Student: The target is UPF0102 protein Csac_2148 from Caldicellulosiruptor saccharolyticus: MNKRELGNSGEEKAVEFLKKMGYEILHRNFRCKLGEVDIIAKEGNTIVFVEVKTRRSLKFGYPSEAITMTKQRHLKRVAEYFVQRQKAKNCMYRFDVVEVYMNVKNEVLDINLIKNAF

The starting minibinder is: MEWLVLRASDRERAREARRLLRRYLRRHGWDRRTGEILRLVERLADNFLSEGNSFTIRFRPDGRVEVTVRRRR

In silico complex, binder last:
Amino acid sequence: MNKRELGNSGEEKAVEFLKKMGYEILHRNFRCKLGEVDIIAKEGNTIVFVEVKTRRSLKFGYPSEAITMTKQRHLKRVAEYFVQRQKAKNCMYRFDVVEVYMNVKNEVLDINLIKNAF
Amino acid sequence: MEWLVLRASDRERAREARRLLRRYLRRHGWDRRTGEILRLVERLADNFLSEGNSFTIRFRPDGRVEVTVRRRR
């Protein structure tokens, strides 16, 4: 499985996980002039922008790579663009990270959800 | 780094964790987030424990919440 296929598989597992956690999935692979977001979801009245990281065969507790400050600013601009276009003004929003760890058989070993990651 | 860590590998442990957490939160004044946190424990128990998983919730000093769902081997 190549990197594109691994990432797509991890994103599918992240979507399944988020739904079980009570998130409503609004968009996948959202694109606008300001950039891209892997998943846009809703938890209660909060719009959640989710970055998905898929990893192969890492042990639980292995330190995840931090989201760079440049990437954080990029995602925040996309979030503001998206929220401004919603019917409900003044929507609360946040950024979550989902890390999916799979073995060589493409079975999910661990999923980490970091709420309010940045 | 982490202030409180909750772990459960079955429903009885999850129920015990919920009971202790409610008492802890009431005693320490985490009033606004108590309902949210208790619902999180219930959702994890309902959706993942019966599928052969365990879960860990970490409450960080800066207010962030981290959730791990791990497949039992």
């Amino acid at each position: 499985m190549n990197k594109r296929e691994l990432g797509n598989s991890g994103e599918e597992k992240a979507v399944e996980f988020l739904k079980k956690m009570g998130y409503e999935i609004l968009h996948r692979n959202f694109r606008c002039k300001l950039g891209e977001v892997d998943i846009i979801a809703k938890e209660g009245n909060t719009i959640v922008f989710v970055e998905v990281k898929t990893r192969r065969s890492l042990k639980f507790g292995y330190p995840s790579e931090a989201i760079t400050m440049t990437k954080q600013r990029h995602l925040k601009r996309v979030a503001e663009y998206f929220v401004q276009r919603q019917k409900a003004k003044n929507c609360m929003y946040r950024f979550d990270v989902v890390e999916v760890y799979m073995n060589v058989k493409n079975e999910v070993l661990d999923i980490n959800l970091i709420k309010n990651a940045f | 780094m982490e202030w409180l860590v909750l772990r459960a590998s079955d429903r009885e442990r999850a129920r015990e964790a919920r009971r202790l957490l409610r008492r802890y939160l009431r005693r320490h004044g985490w009033d606004r987030r108590t309902g949210e946190i208790l619902r999180l424990v219930e959702r994890l128990a309902d959706n993942f424990l019966s599928e052969g998983n365990s879960f860990t919730i970490r409450f960080r000093p800066d207010g962030r919440v981290e959730v791990t769902v791990r497949r039992r081997r």

Tutor: All structures and effects on binding here are predictions, not measurements, and may be mistaken.

Student: What does p.Arg43Asp/p.Phe48Met/p.Arg64Phe/p.Arg71Ser do to the binder?

Tutor: The modelled interface deteriorates sharply. In the starting template, Arg43 and Phe48 on helix 2 lie against target Met21, while on strand 3, Arg64 hydrogen-bonds to the backbone of target Ala117 and Arg71 forms a salt bridge with target Glu107. The mutant cannot be placed reliably, and no single mutation can be blamed.

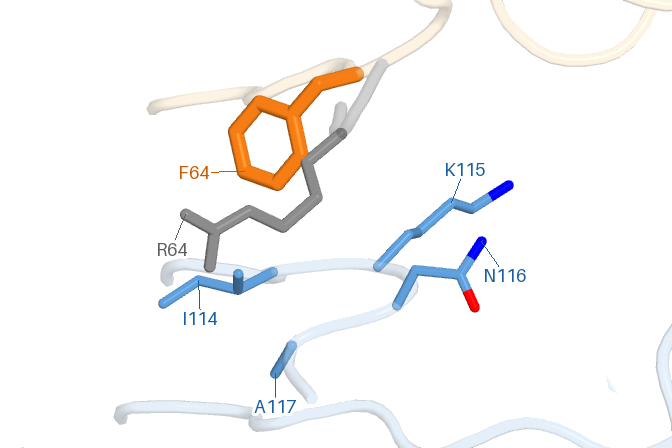
Binder p.Arg64Phe overlaid on the template's pose near target Asn116 and Ala117, with the old side chain gray, the new orange and target residues blue. Dashes in these pictures mark polar contacts in a single prediction; the text goes by what most predictions agree on, which may be fewer bonds.

Student: How does p.Val67Leu fare?

Tutor: It is predicted to destabilize the complex. This strand 3 position keeps its backbone hydrogen bond with target Leu113 and gains packing against target Phe17 and Leu113, while binder Arg64 stops touching target Asn116. Valine may suit the strand better despite making less contact.

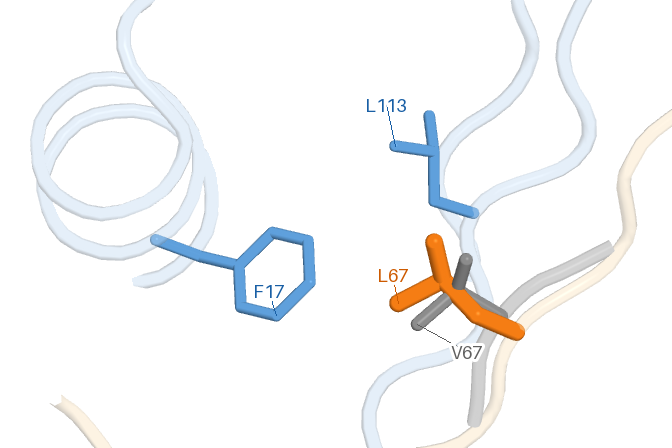
Binder p.Val67Leu beside target Phe17 and Leu113.

Student: And p.Arg64Tyr?

Tutor: The modelled interface deteriorates greatly, leaving no dependable binding geometry. Arginine reaches target Asn116 and Ala117, and a stiff aromatic ring may fit poorly at this end of strand 3.

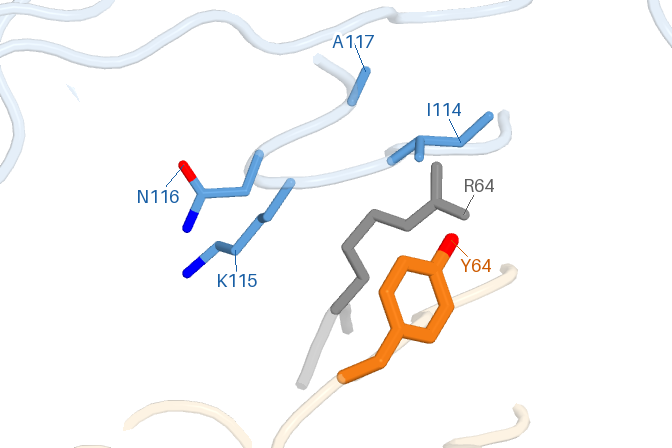
Binder p.Arg64Tyr on the template's pose, near target Asn116 and Ala117.

Student: What about p.Glu36Arg/p.Glu51Asp/p.Arg58Lys/p.Arg64Ile?

Tutor: Strong destabilization is predicted, and the mutant's placement is uncertain. In the template, Glu36 and Arg58 hardly engage the target, but loop residue Glu51 pairs with target Lys20. Shortening that acid or replacing Arg64 could be responsible.

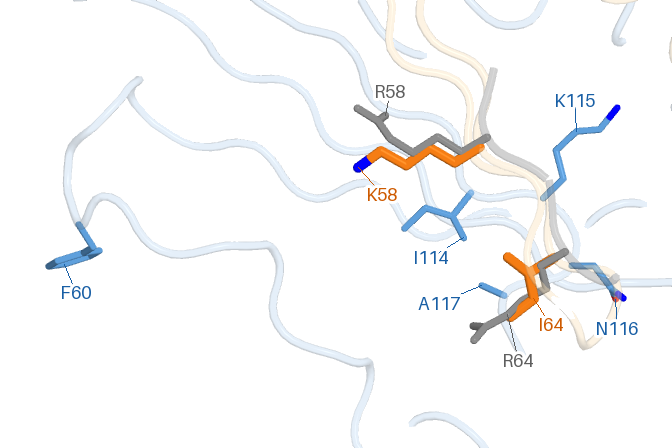
Binder p.Arg58Lys/p.Arg64Ile with target Phe60, Ile114 and Asn116.

Student: What happens with p.Arg58Lys/p.Arg64Met/p.Arg70Gln/p.Arg71Tyr?

Tutor: The modelled interface deteriorates severely, with no trustworthy arrangement. Binder Arg70 and Arg71 form salt bridges with target Asp110 and Glu107, which neutral replacements cannot do. Arg64 changes too, so the lost bridges are only one possible cause.

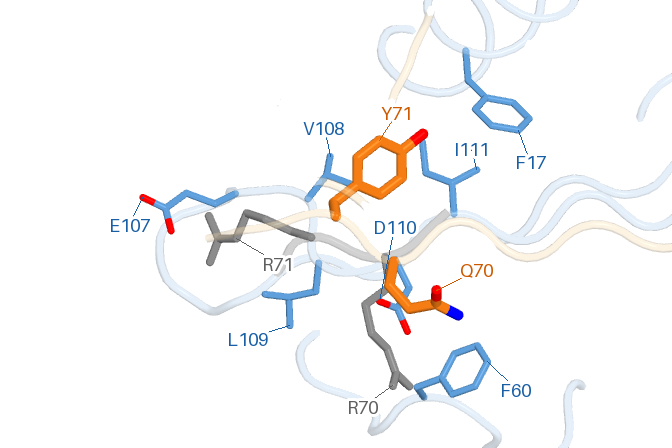
Binder p.Arg70Gln/p.Arg71Tyr on the template's pose, near target Phe60, Glu107 and Asp110.

Student: And p.Glu36Met/p.Leu44Ala/p.Glu66Leu/p.Arg73Ser?

Tutor: The modelled interface holds about level, so the template stays. Binder Leu66 rests on target Ile114 as glutamate does, while Ala44 on helix 2 only grazes target Met21, which Leu44 covers. A gain and a loss might cancel.

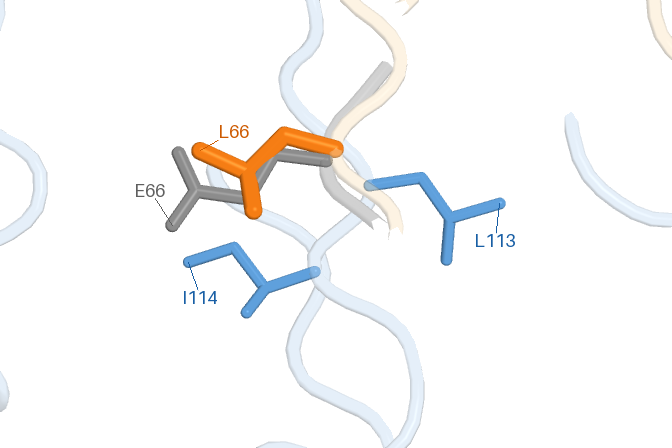
Binder p.Glu66Leu beside target Leu113 and Ile114.

Student: What does p.Glu66Ile do?

Tutor: The modelled interface improves, and this mutant becomes the template. Ile66 still meets target Ile114, and binder Val65 now leans on target Lys115, although Arg64 loses its original contacts. A hydrophobic, beta-branched residue plausibly suits both the strand and its nonpolar neighbour.

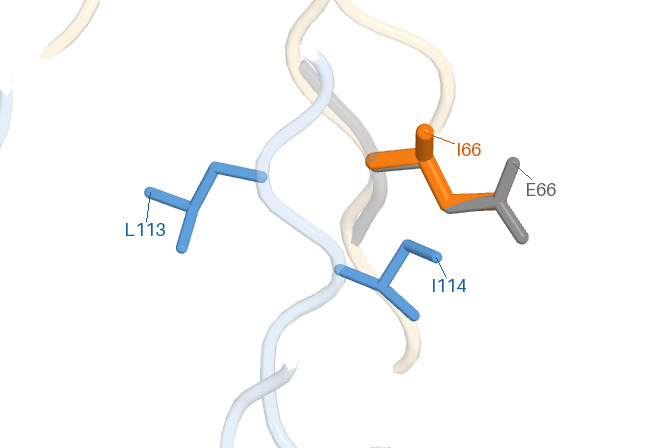
Binder p.Glu66Ile beside target Leu113 and Ile114.

Student: And p.Ile66Thr?

Tutor: That is predicted to destabilize the complex. Threonine only brushes target Leu113 and Ile114, though binder Arg64 regains its bond to target Ala117. Since threonine is also beta-branched, isoleucine's nonpolar bulk probably matters.

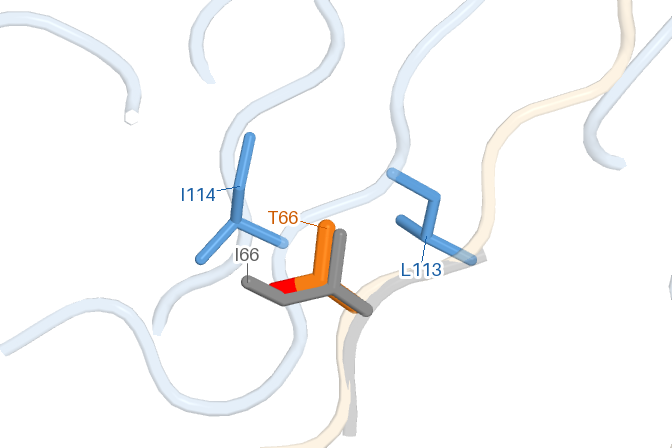
Binder p.Ile66Thr beside target Leu113 and Ile114.

Student: How about p.Leu44Tyr/p.Phe48Pro/p.Glu51Pro/p.Val67Leu?

Tutor: The modelled interface deteriorates drastically, and no clear docking emerges. Proline removes the Phe48 ring from target Phe17, Lys20 and Met21 and may distort helix 2. However, the mutant also carries Leu67, already unfavorable alone.

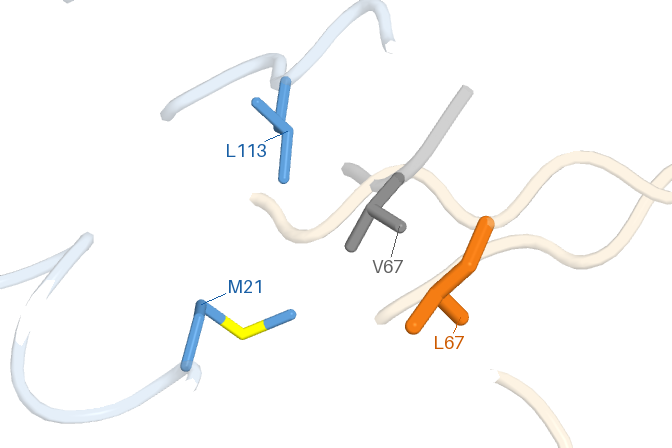
Binder p.Val67Leu on the template's pose, near target Met21 and Leu113.

Student: What comes of p.Asn53Phe?

Tutor: Predicted stability is essentially unchanged, and the template is kept. On strand 2, phenylalanine reaches target Val108, whereas asparagine has no lasting partner. The salt bridges to target Lys20 and Glu107 disappear, perhaps offsetting that gain.

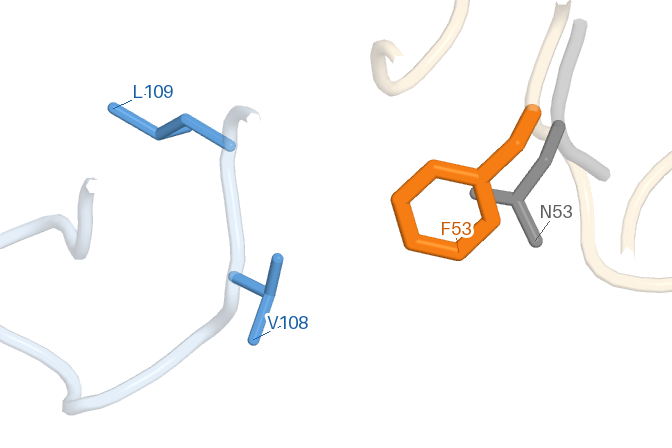
Binder p.Asn53Phe beside target Val108 and Leu109.

Student: And p.Arg71His?

Tutor: The modelled interface is about as good as before, so Arg71 stays. Histidine keeps the backbone bond with target Leu109 and touches target Val108, but gives up the bridge to target Glu107, which therefore seems dispensable.

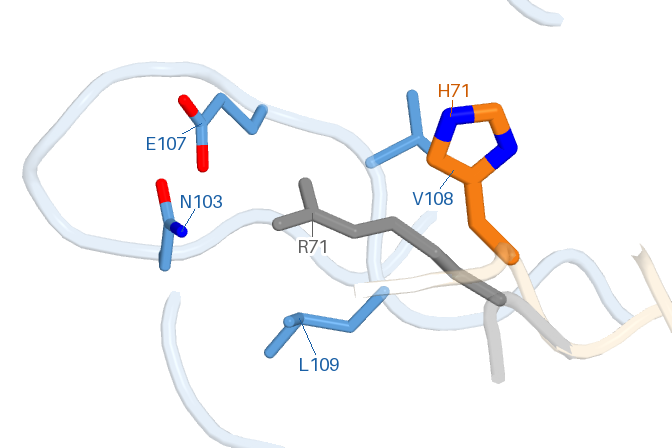
Binder p.Arg71His beside target Glu107, Val108 and Leu109.

Student: What about p.Arg43Asn?

Tutor: The modelled interface deteriorates. Asparagine preserves the template's hydrogen bond to the backbone of target Met21 but no longer lies across target Met21 and Gly22. Arginine's long side chain apparently supplies useful packing.

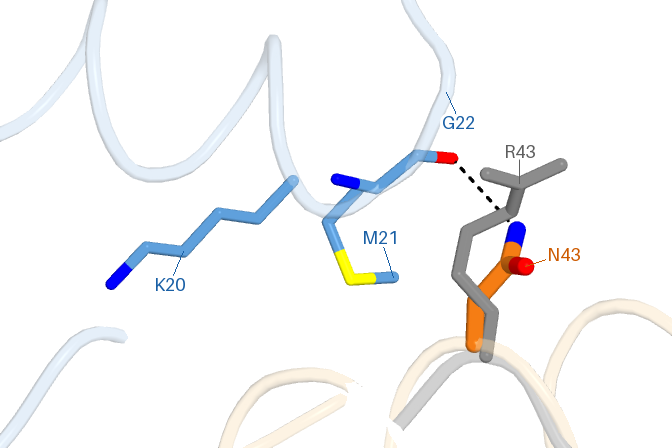
Binder p.Arg43Asn beside target Met21 and Gly22.

Student: How does p.Glu2Asp/p.Glu12Ala/p.Phe48Met/p.Thr68Ser fare?

Tutor: It is predicted to destabilize the complex. Binder positions 2 and 12 make no consistent target contact, and Ser68 retains threonine's hydrogen bond to target Asn112. Met48 touches target Phe17 and Lys20 but loses Met21, making it a plausible, unproven cause.

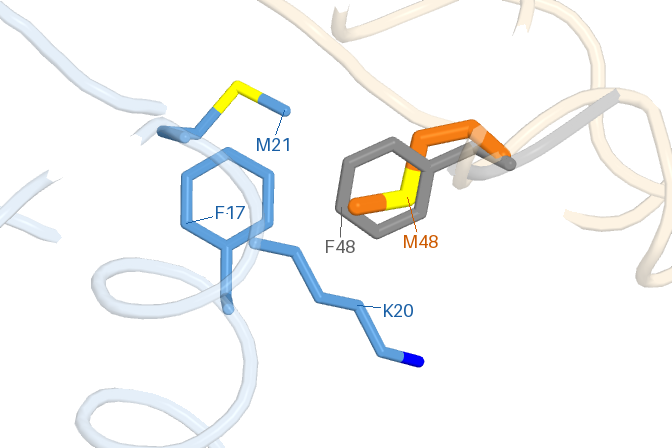
Binder p.Phe48Met beside target Phe17, Lys20 and Met21.

Student: And p.Arg15Glu/p.Trp30Phe/p.Phe48Tyr/p.Asn53Phe?

Tutor: Together they are predicted to stabilize the complex, and all four enter the template. Tyr48 keeps a ring against target Phe17, Lys20 and Met21, Phe53 reaches target Val108, and binder Val69 gains packing on target Ile111, though polar links to target Lys20 and Met21 are lost. Binder positions 15 and 30 lie off the interface. Phe53 alone is neutral, so the credit stays with the combination.

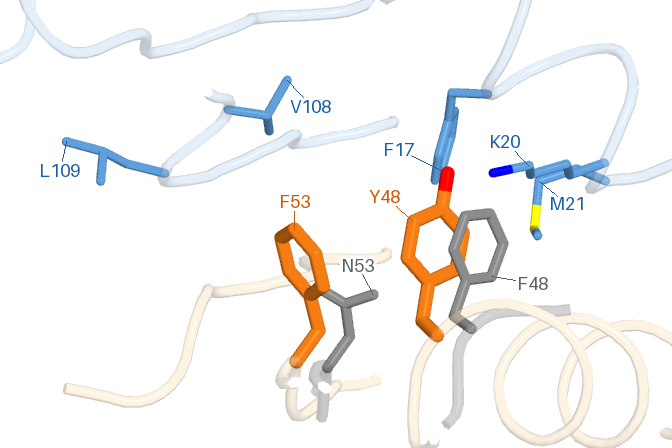
Binder p.Phe48Tyr/p.Asn53Phe with target Phe17, Lys20, Met21 and Val108.

Student: What does p.Tyr48Val do?

Tutor: The modelled interface deteriorates steeply. Valine scarcely reaches target Phe17 and loses Lys20 and Met21 altogether, and the return of binder Glu51's salt bridge does not compensate. This patch on the target's helix seems to need a large side chain.

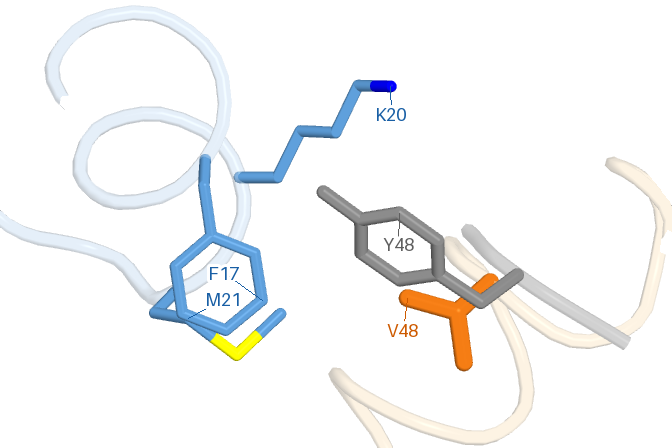
Binder p.Tyr48Val beside target Phe17, Lys20 and Met21.

Student: What about p.Arg64Lys/p.Val67Ile/p.Val69Pro/p.Arg70His?

Tutor: Severe destabilization is predicted, without a credible bound structure. Binder Val69 pairs its backbone with target Ile111. Proline lacks an amide hydrogen and could break that strand pairing, though the other mutations may contribute.

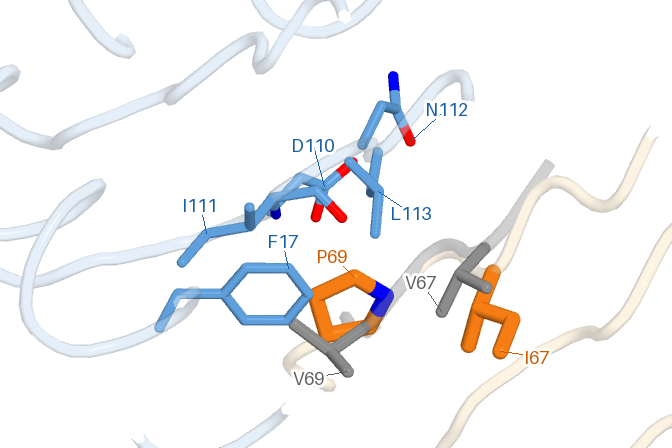
Binder p.Val67Ile/p.Val69Pro on the template's pose, near target Phe17, Ile111 and Leu113.

Student: And p.Leu40Glu/p.Leu44Ile/p.Asn47Gln/p.Arg70Ser?

Tutor: The modelled interface deteriorates heavily, and the new contacts are unresolved. Glu40 would bring a charge near nonpolar target Met21, and Ser70 cannot form a salt bridge with target Asp110. Either might hurt, as might reshaping binder Leu44 and Asn47, which touch the target's helix.

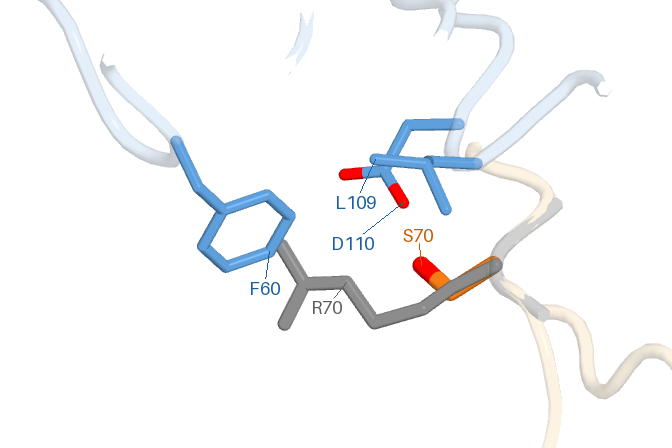
Binder p.Arg70Ser on the template's pose, near target Phe60 and Asp110.

Student: How about p.Phe53Ile/p.Val65Asp/p.Val69Lys/p.Arg70Met?

Tutor: This is predicted to destabilize the complex greatly, with no convincing placement. Lys69 would put a charge against target Phe17 and Ile111, Asp65 suits a strand poorly, and Met70 forfeits the bridge to target Asp110. Their separate effects are unknown.

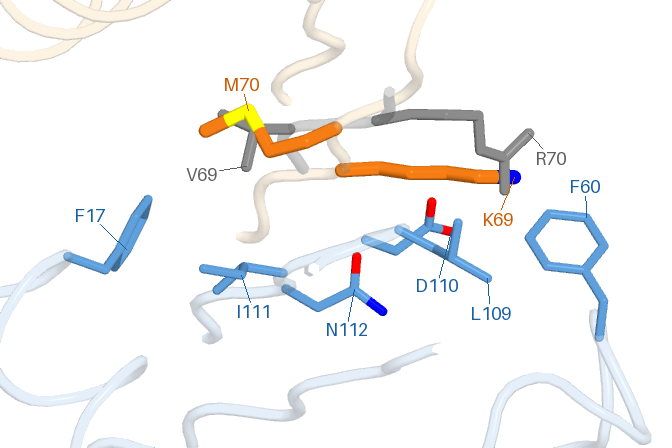
Binder p.Val69Lys/p.Arg70Met on the template's pose, near target Phe17, Asp110 and Ile111.

Student: Which design is best overall?

Tutor: The one carrying p.Arg15Glu/p.Trp30Phe/p.Phe48Tyr/p.Asn53Phe/p.Glu66Ile, whose confidently modelled interface improves greatly on the start: MEWLVLRASDRERAEEARRLLRRYLRRHGFDRRTGEILRLVERLADNYLSEGFSFTIRFRPDGRVIVTVRRRR

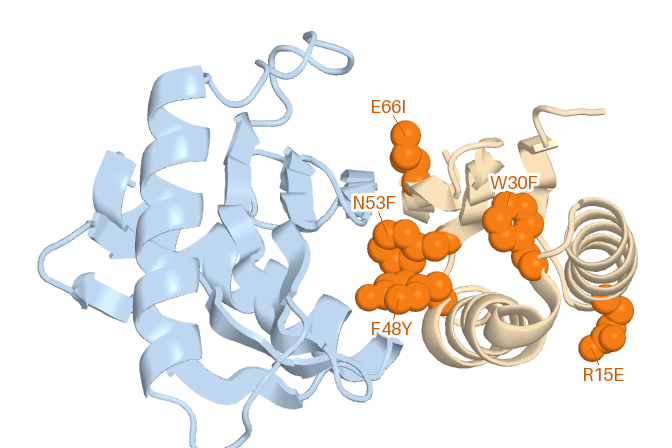
The final complex, with the target pale blue, the binder pale orange and side chains differing from the start as orange spheres.

Student: What does this target want from a binder?

Tutor: The predictions favor a binder strand whose positions 65, 67, 69 and 71 pair, backbone to backbone, with target Lys115, Leu113, Ile111 and Leu109. Along it they prefer isoleucine at 66 against target Ile114, valine over leucine at 67, and arginine over tyrosine at 64, while 71 tolerates histidine. Nonpolar Val69 and positively charged Arg70, facing target Asp110, look worth keeping, though they change only alongside other mutations.

On helix 2, the predictions favor an aromatic ring at 48 over target Phe17, Lys20 and Met21, and a long arginine at 43. Binder Phe53 can cover target Val108 but brings no clear gain alone. They argue against smaller side chains at binder positions 43, 48 and 66 and, less certainly, against prolines in the contacting helix or strand and charges facing the target's nonpolar patches.